# A helical minibinder against a Leifsonia YbjN domain protein

The starting design is a 79-residue minibinder that lays its first and third helices against the target, a YbjN domain-containing protein from Leifsonia.

Target: MLGRKEYTYDELEHARSEVVGQLAAYEVLAGTLDDPAGLAALEVFSPGFFTTMLLALDRPFVHRLHLVTGTDGNALNEVEMLVDSIINHGGVLQPSTELTLDPETSVTRIAFGEEIHLTVDQFERLAAAFFVEIEKKFIIEAAEFD

Starting design: SAWARAKVKALRNFIPKAIDILKIIVKQLKEGSEEDKKTAKNAKKLIKKLKALGKSGIDDPAELLKKIKSEFREFLAAN

Here is the predicted structure of the unmutated complex.
Amino acid sequence: MLGRKEYTYDELEHARSEVVGQLAAYEVLAGTLDDPAGLAALEVFSPGFFTTMLLALDRPFVHRLHLVTGTDGNALNEVEMLVDSIINHGGVLQPSTELTLDPETSVTRIAFGEEIHLTVDQFERLAAAFFVEIEKKFIIEAAEFD
Amino acid sequence: SAWARAKVKALRNFIPKAIDILKIIVKQLKEGSEEDKKTAKNAKKLIKKLKALGKSGIDDPAELLKKIKSEFREFLAAN
């Protein structure tokens, strides 16, 4: 499939709504737990859940054109590198020859060579930043002529 | 932000879904033991509190989430 230069606002809103809905459900469920066994089960469950959520976040936009995204370490680049590392590098974050990412300033602050283990806070911040970048770079609105 | 507005909407949409499930649970329990009937009564109280949260106009997602979690925890502690 050729790289996409734009997405519709409806595609963006639908994808965001799906991710936010699943995250909200997770947070309510997690918030009902206060016993050691429940909290331990949650801790076992959560890494796989957020790995799956990250893959799902990326899937509608996987063909995004690099010319449009840029390569400067923005949230689109960060998601791309995390997803590639999950799929192709055993869940260990690897550098890219094309994309810049600085772990000292990234959204997740995950270091190269580190096993990817997203917390709910890391995932939420990354997903929110991802959709901000999609909206900014891929949603074409009428030019402002003020 | 668009994320914050989407999260409030998602939490508001969660509420009626949870209420629908709780109503099914109440119907199943009201014909049961005295313990089941007590749980059904407490579930009806939770339904009323969730309805109030849905109408509250809270537009901060962290506040709404916190209140929803608090209501479920209170129900679980009582049952």

On binder helix 1, Trp3 sits among target Arg16, Val20, Leu23, Ala127, Ala128 and Phe131 and hydrogen-bonds to Glu124, while Lys7 forms salt bridges with target Glu27 and Glu124. Binder Phe14, Leu65, Ile68 and Phe72 converge on target Val28, and helix 3 continues past target Gly31 to Leu33. All structures and binding outcomes here are computed, not measured.

## p.Phe14Asp/p.Leu65Lys

Introduce p.Phe14Asp/p.Leu65Lys and what you get is a large predicted decline in binding. No reliable complex emerges. Both original side chains cover target Val28, and charged groups probably make poor partners for that greasy surface.

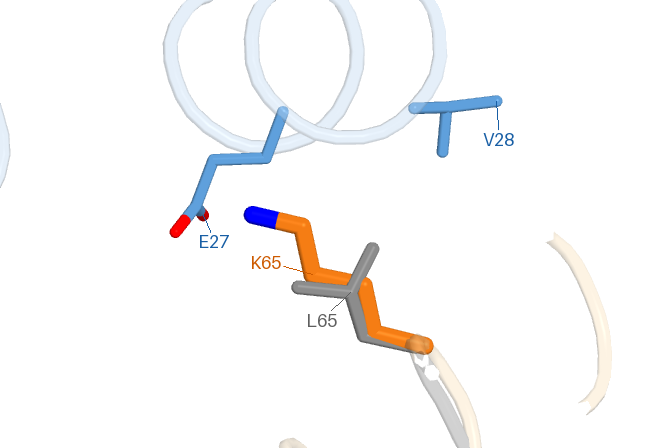
p.Leu65Lys overlaid on the earlier pose near target Glu27 and Val28, with the old side chain gray, the new one orange and target residues blue. Dashes in these pictures mark polar contacts in a single prediction; the text follows the consensus of the predictions, so the two can differ.

## p.Arg73Gln/p.Leu76Val

With p.Arg73Gln/p.Leu76Val, the binder is predicted to bind much less tightly. Arg73 hydrogen-bonds to the backbone of target Gly31 and Leu33, whereas the shorter glutamine reaches only Gly31. Val76 merely grazes target Thr32, and binder Phe72 loses target Val28, suggesting that helix 3 loosens.

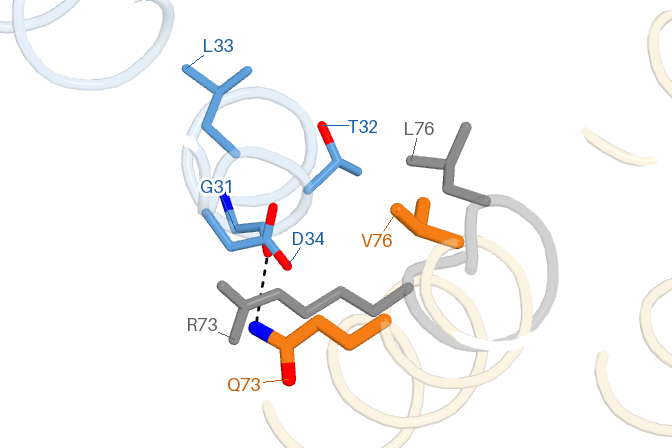
p.Arg73Gln/p.Leu76Val beside target Gly31, Thr32, Leu33 and Asp34.

## p.Ala6Pro/p.Arg73Lys

Should p.Ala6Pro/p.Arg73Lys be made, recognition of the target is expected to deteriorate sharply. The binder's placement becomes uncertain. Proline may distort helix 1 where Ala6 meets target Arg16 and Val20, and lysine, though still positive, lacks arginine's branched hydrogen-bonding head.

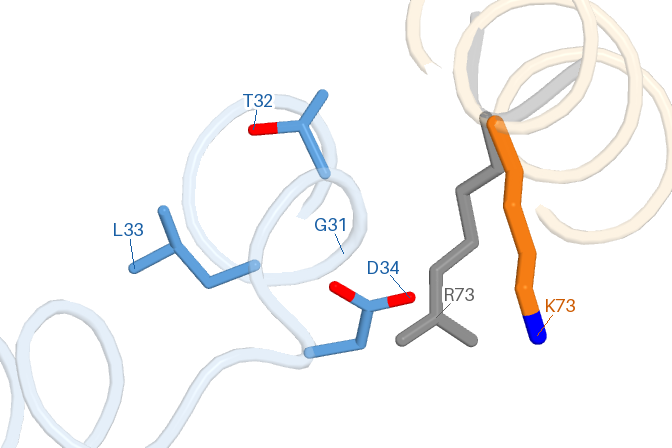
p.Arg73Lys overlaid on the earlier pose near target Gly31 and Leu33.

## p.Ala10Arg/p.Lys69Val

Introduce p.Ala10Arg/p.Lys69Val and modelled binding falls steeply, with no trustworthy docking. Ala10 lies against target Val20, where arginine may not fit. Valine is a poor helix former and may be too short to follow Lys69 across target Gly31.

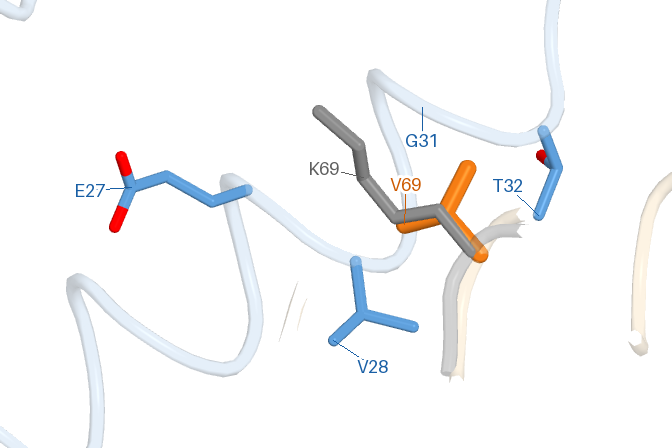
p.Lys69Val overlaid on the earlier pose near target Glu27 and Gly31.

## p.Lys9Arg/p.Lys69Gln

With p.Lys9Arg/p.Lys69Gln, the binder is predicted to bind more tightly. Lys9 has no lasting partner, but Arg9 forms a salt bridge with target Glu13. Gln69 keeps the contact with target Gly31 and adds a hydrogen bond to the Glu27 backbone, while binder Arg73 settles against target Thr32. Either replacement could be responsible, and both enter the working design.

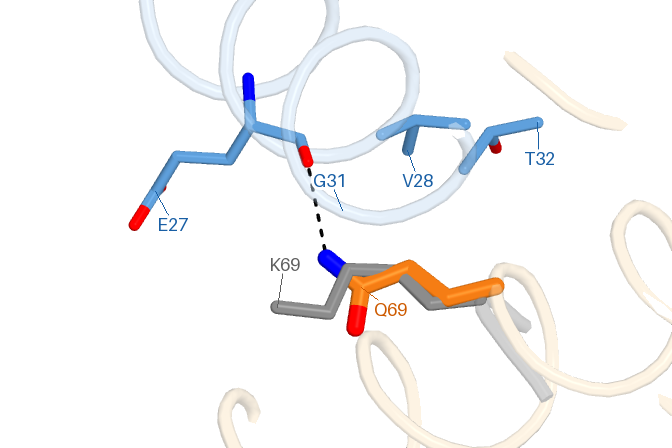
p.Lys69Gln beside target Glu27, Val28, Gly31 and Thr32.

## p.Ala6Leu/p.Gln69Trp

Should p.Ala6Leu/p.Gln69Trp be made, predicted recognition will deteriorate badly. The model finds no convincing arrangement. Both replacements add bulk at close approaches, Ala6 to target Arg16 and Val20 and Gln69 to target Gly31, so crowding is plausible.

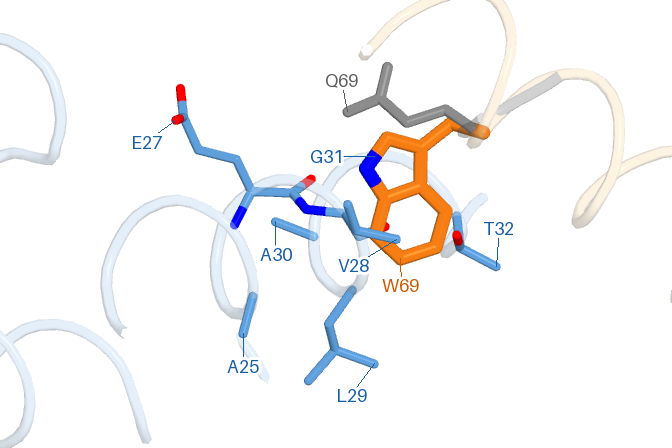
p.Gln69Trp overlaid on the earlier pose near target Glu27 to Thr32.

## p.Leu11Ile/p.Gln69Met

Introduce p.Leu11Ile/p.Gln69Met and the computed result is a large decline in binding, without a dependable complex. Methionine cannot donate Gln69's hydrogen bond to target Glu27, and isoleucine's earlier branching may spoil Leu11's fit against target Ala24. The starting design docks without that bond, so its loss seems an incomplete explanation.

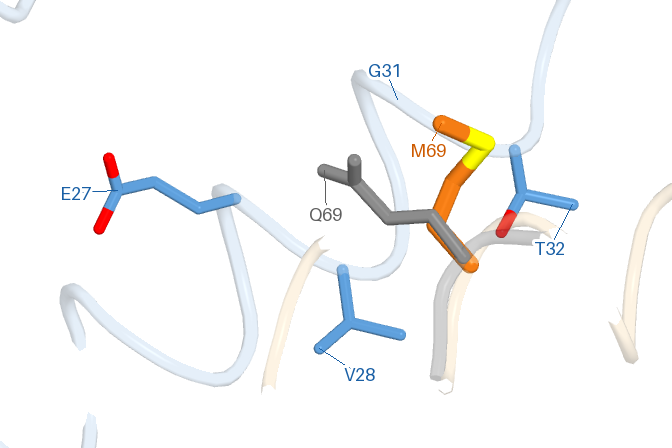
p.Gln69Met overlaid on the earlier pose near target Glu27 and Gly31.

## p.Arg9Met/p.Phe72Val

With p.Arg9Met/p.Phe72Val, the binder appears in the model to bind less tightly. Met9 gives up the salt bridge to target Glu13. Phe72 spans target Val28 and Thr32, but the smaller valine touches only Thr32. Both losses could contribute.

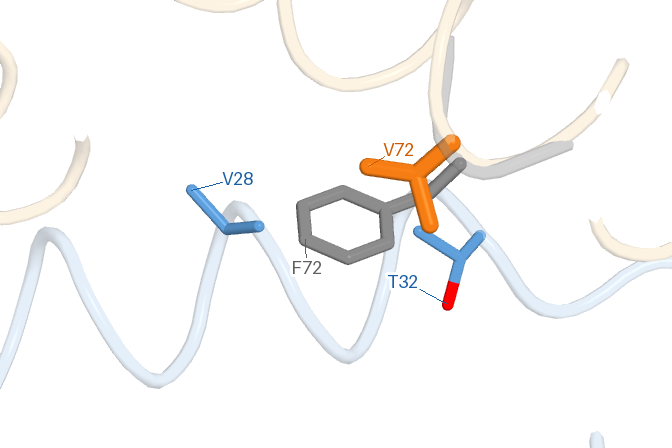
p.Phe72Val beside target Val28 and Thr32.

## p.Phe14Tyr/p.Leu76Pro

Should p.Phe14Tyr/p.Leu76Pro be made, recognition is predicted to deteriorate. Tyr14 retains target Val28 and also reaches Ala25. Leu76 only brushes target Thr32 in the working design, and proline loses even that. Disruption of the end of helix 3 is the likelier cost.

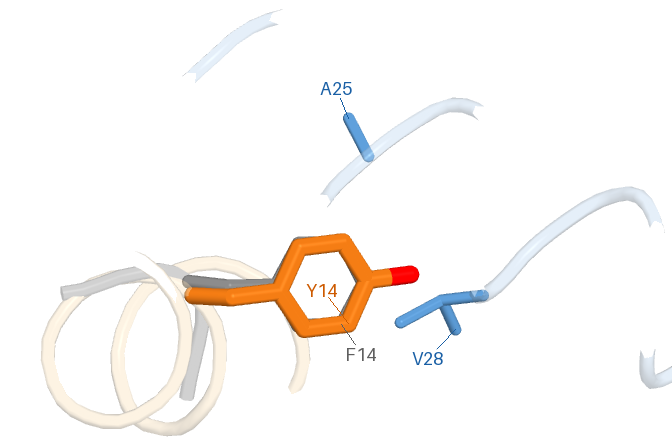
p.Phe14Tyr beside target Ala25 and Val28.

## p.Leu65Ala/p.Leu76Lys

Introduce p.Leu65Ala/p.Leu76Lys and expected binding drops sharply. The mutant cannot be placed with any certainty. Alanine probably leaves a gap where Leu65 rests on target Glu27 and Val28, while lysine puts a charge near target Thr32.

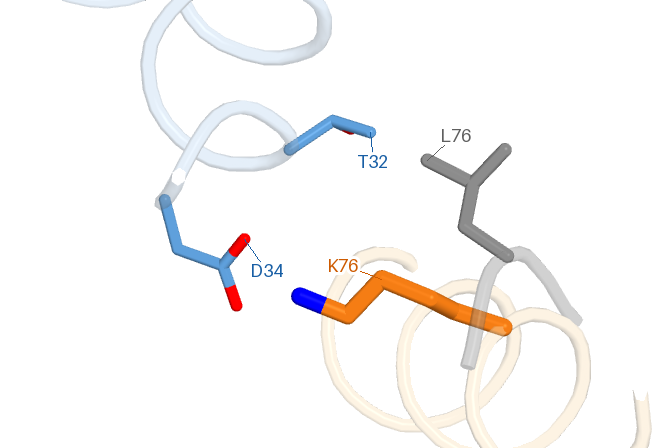
p.Leu76Lys overlaid on the earlier pose near target Thr32 and Asp34.

## p.Leu65Gly/p.Phe72Leu

With p.Leu65Gly/p.Phe72Leu, the binder is modelled as binding far less tightly, and its position is unresolved. Both replacements trim side chains that cover target Val28, and glycine may also destabilize helix 3.

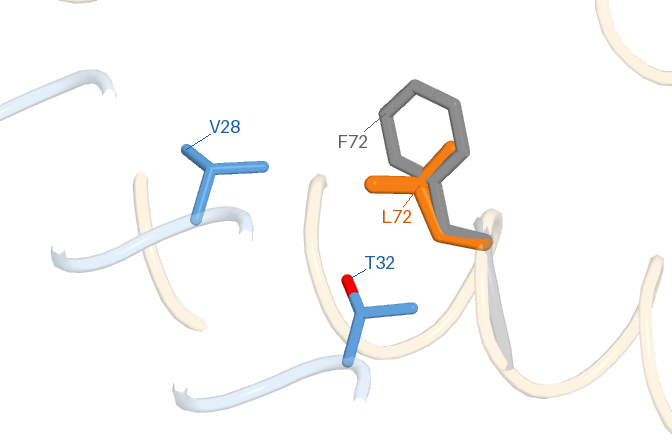
p.Phe72Leu overlaid on the earlier pose near target Val28 and Thr32.

## p.Gln69Arg/p.Glu71Pro

Should p.Gln69Arg/p.Glu71Pro be made, computed recognition will deteriorate greatly. Arg69 preserves glutamine's contacts with target Glu27 and Gly31, and neither residue at 71 engages the target. Binder Arg73 gains a salt bridge to target Asp34 but leaves Thr32, and binder Phe72 loses target Val28. I suspect that proline bends helix 3, although this mutant does not isolate it.

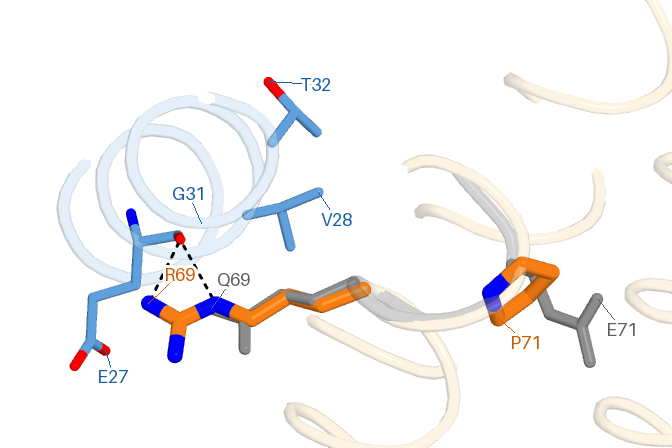
p.Gln69Arg/p.Glu71Pro with target Glu27, Val28, Gly31 and Thr32.

## p.Phe14Tyr/p.Asp59Thr

Introduce p.Phe14Tyr/p.Asp59Thr and what you get is a predicted improvement in binding. Tyr14 again extends the ring's contact from target Val28 to Ala25. Binder position 59 lies in a loop and has no persistent contact before or after. Tyrosine offers the visible explanation, but threonine could act indirectly. Both join the working design.

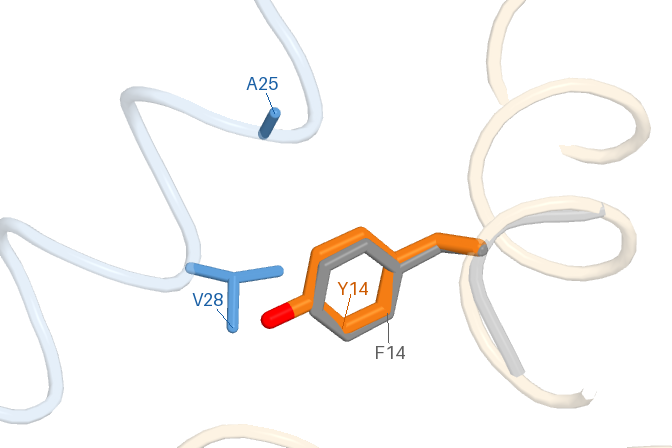
p.Phe14Tyr against target Ala25 and Val28.

## p.Leu65Ala/p.Leu76Asn

With p.Leu65Ala/p.Leu76Asn, the binder is expected to bind much less tightly, and no credible complex forms. Asparagine replaces Leu76's light touch on target Thr32 with a polar group. Alanine at 65 fares badly with both partners tried, pointing toward lost coverage of target Val28.

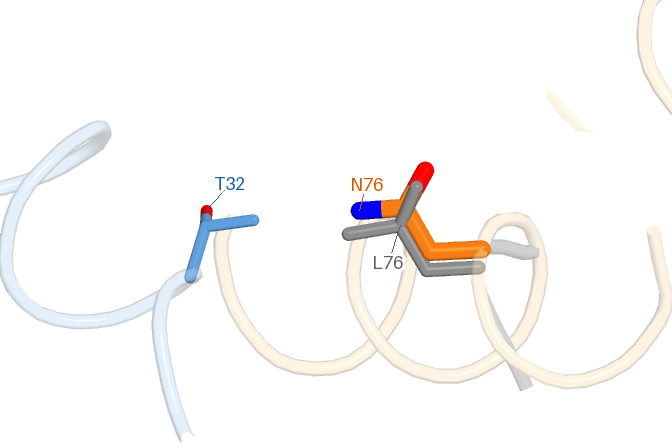
p.Leu76Asn overlaid on the earlier pose near target Thr32.

## p.Trp3Tyr/p.Ala10Arg

Should p.Trp3Tyr/p.Ala10Arg be made, recognition is predicted to deteriorate severely. The docking is unreliable. Tyrosine probably cannot match the indole's reach between target Val20 and Phe131 or its hydrogen bond to Glu124. Arg10 may again crowd target Val20, however, so the loss cannot be assigned to tyrosine alone.

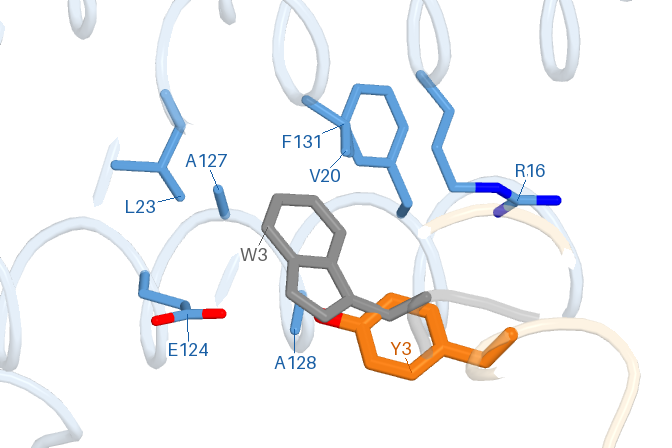
p.Trp3Tyr overlaid on the earlier pose among target Arg16, Val20, Glu124 and Phe131.

## p.Ala2Met/p.Lys7Ala

Introduce p.Ala2Met/p.Lys7Ala and modelled binding declines steeply, leaving no well-defined complex. Ala2 only skims target Arg16. Lys7 lies across target Val20 and pairs with Glu27 and Glu124, so removing this link between the target's helices seems the greater cost.

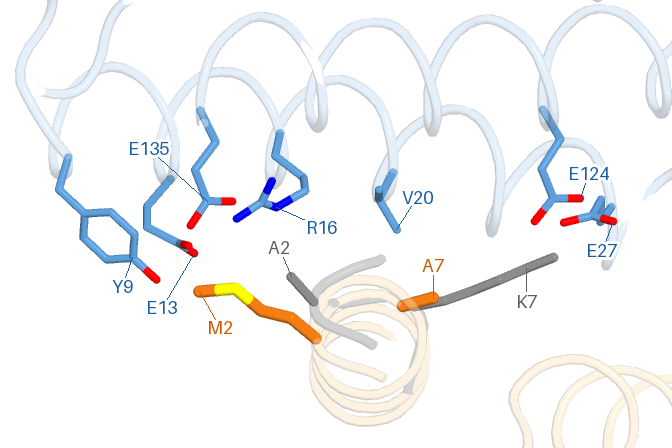
p.Ala2Met/p.Lys7Ala overlaid on the earlier pose near target Arg16, Val20, Glu27 and Glu124.

## p.Leu65Lys/p.Phe72Leu

With p.Leu65Lys/p.Phe72Leu, the binder is predicted to bind far less tightly. Lys65 gains a salt bridge to target Glu27, but both new side chains lose Val28, Leu72 keeping only Thr32. Binder Leu76 moves closer to target Thr32, while Tyr14 loses target Ala25 and Arg73 loses target Thr32 and Leu33. The new ion pair apparently cannot repay these losses.

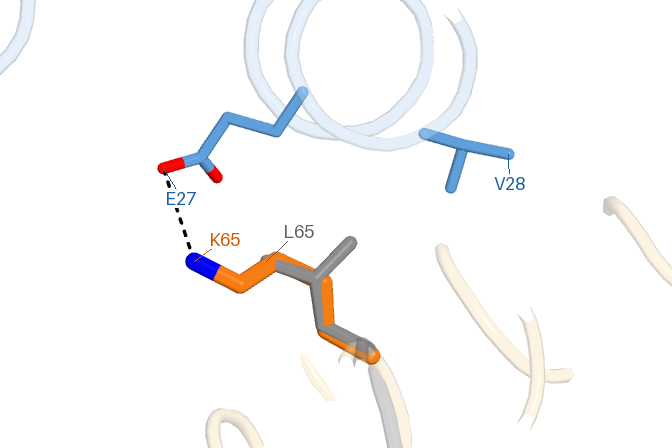
p.Leu65Lys beside target Glu27 and Val28.

## What the target asks of a binder

The best design carries p.Lys9Arg/p.Phe14Tyr/p.Asp59Thr/p.Lys69Gln and is predicted to bind far better than the start, with a confidently modelled interface.

Final design: SAWARAKVRALRNYIPKAIDILKIIVKQLKEGSEEDKKTAKNAKKLIKKLKALGKSGITDPAELLKKIQSEFREFLAAN

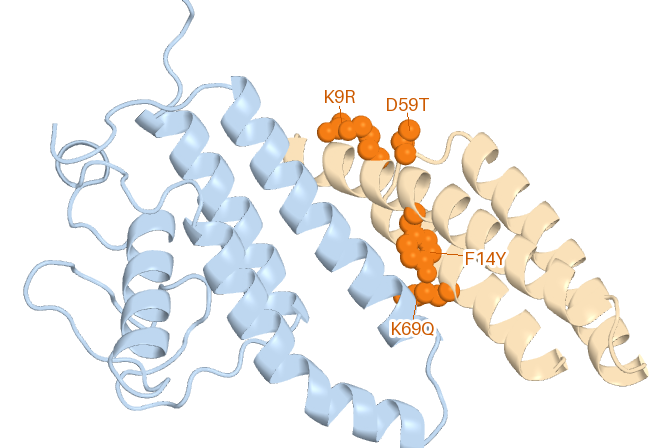
The final complex, with the target pale blue, the binder pale orange and side chains that differ from the start as orange spheres.

Every mutant pairs replacements, so preferences at single positions remain inferences. On binder helix 1, the predictions favor a large aromatic, Trp3, between the target's helices, and a positive Lys7 linking target Glu27 and Glu124. They favor small alanines at binder positions 6 and 10 against target Val20, Leu11 against target Ala24, and Arg9 reaching target Glu13.

Target Val28 appears to want broad hydrophobic cover, supplied by binder Tyr14, Leu65, Ile68 and Phe72. Farther along, the predictions favor hydrogen-bond donors for the target's backbone, with binder Gln69 at Glu27 and Arg73 at Gly31 and Leu33, and they keep Leu76 near target Thr32. They disfavor prolines within the binder's helices, bulk against target Val20, and smaller or charged side chains around target Val28, even when a salt bridge comes in exchange.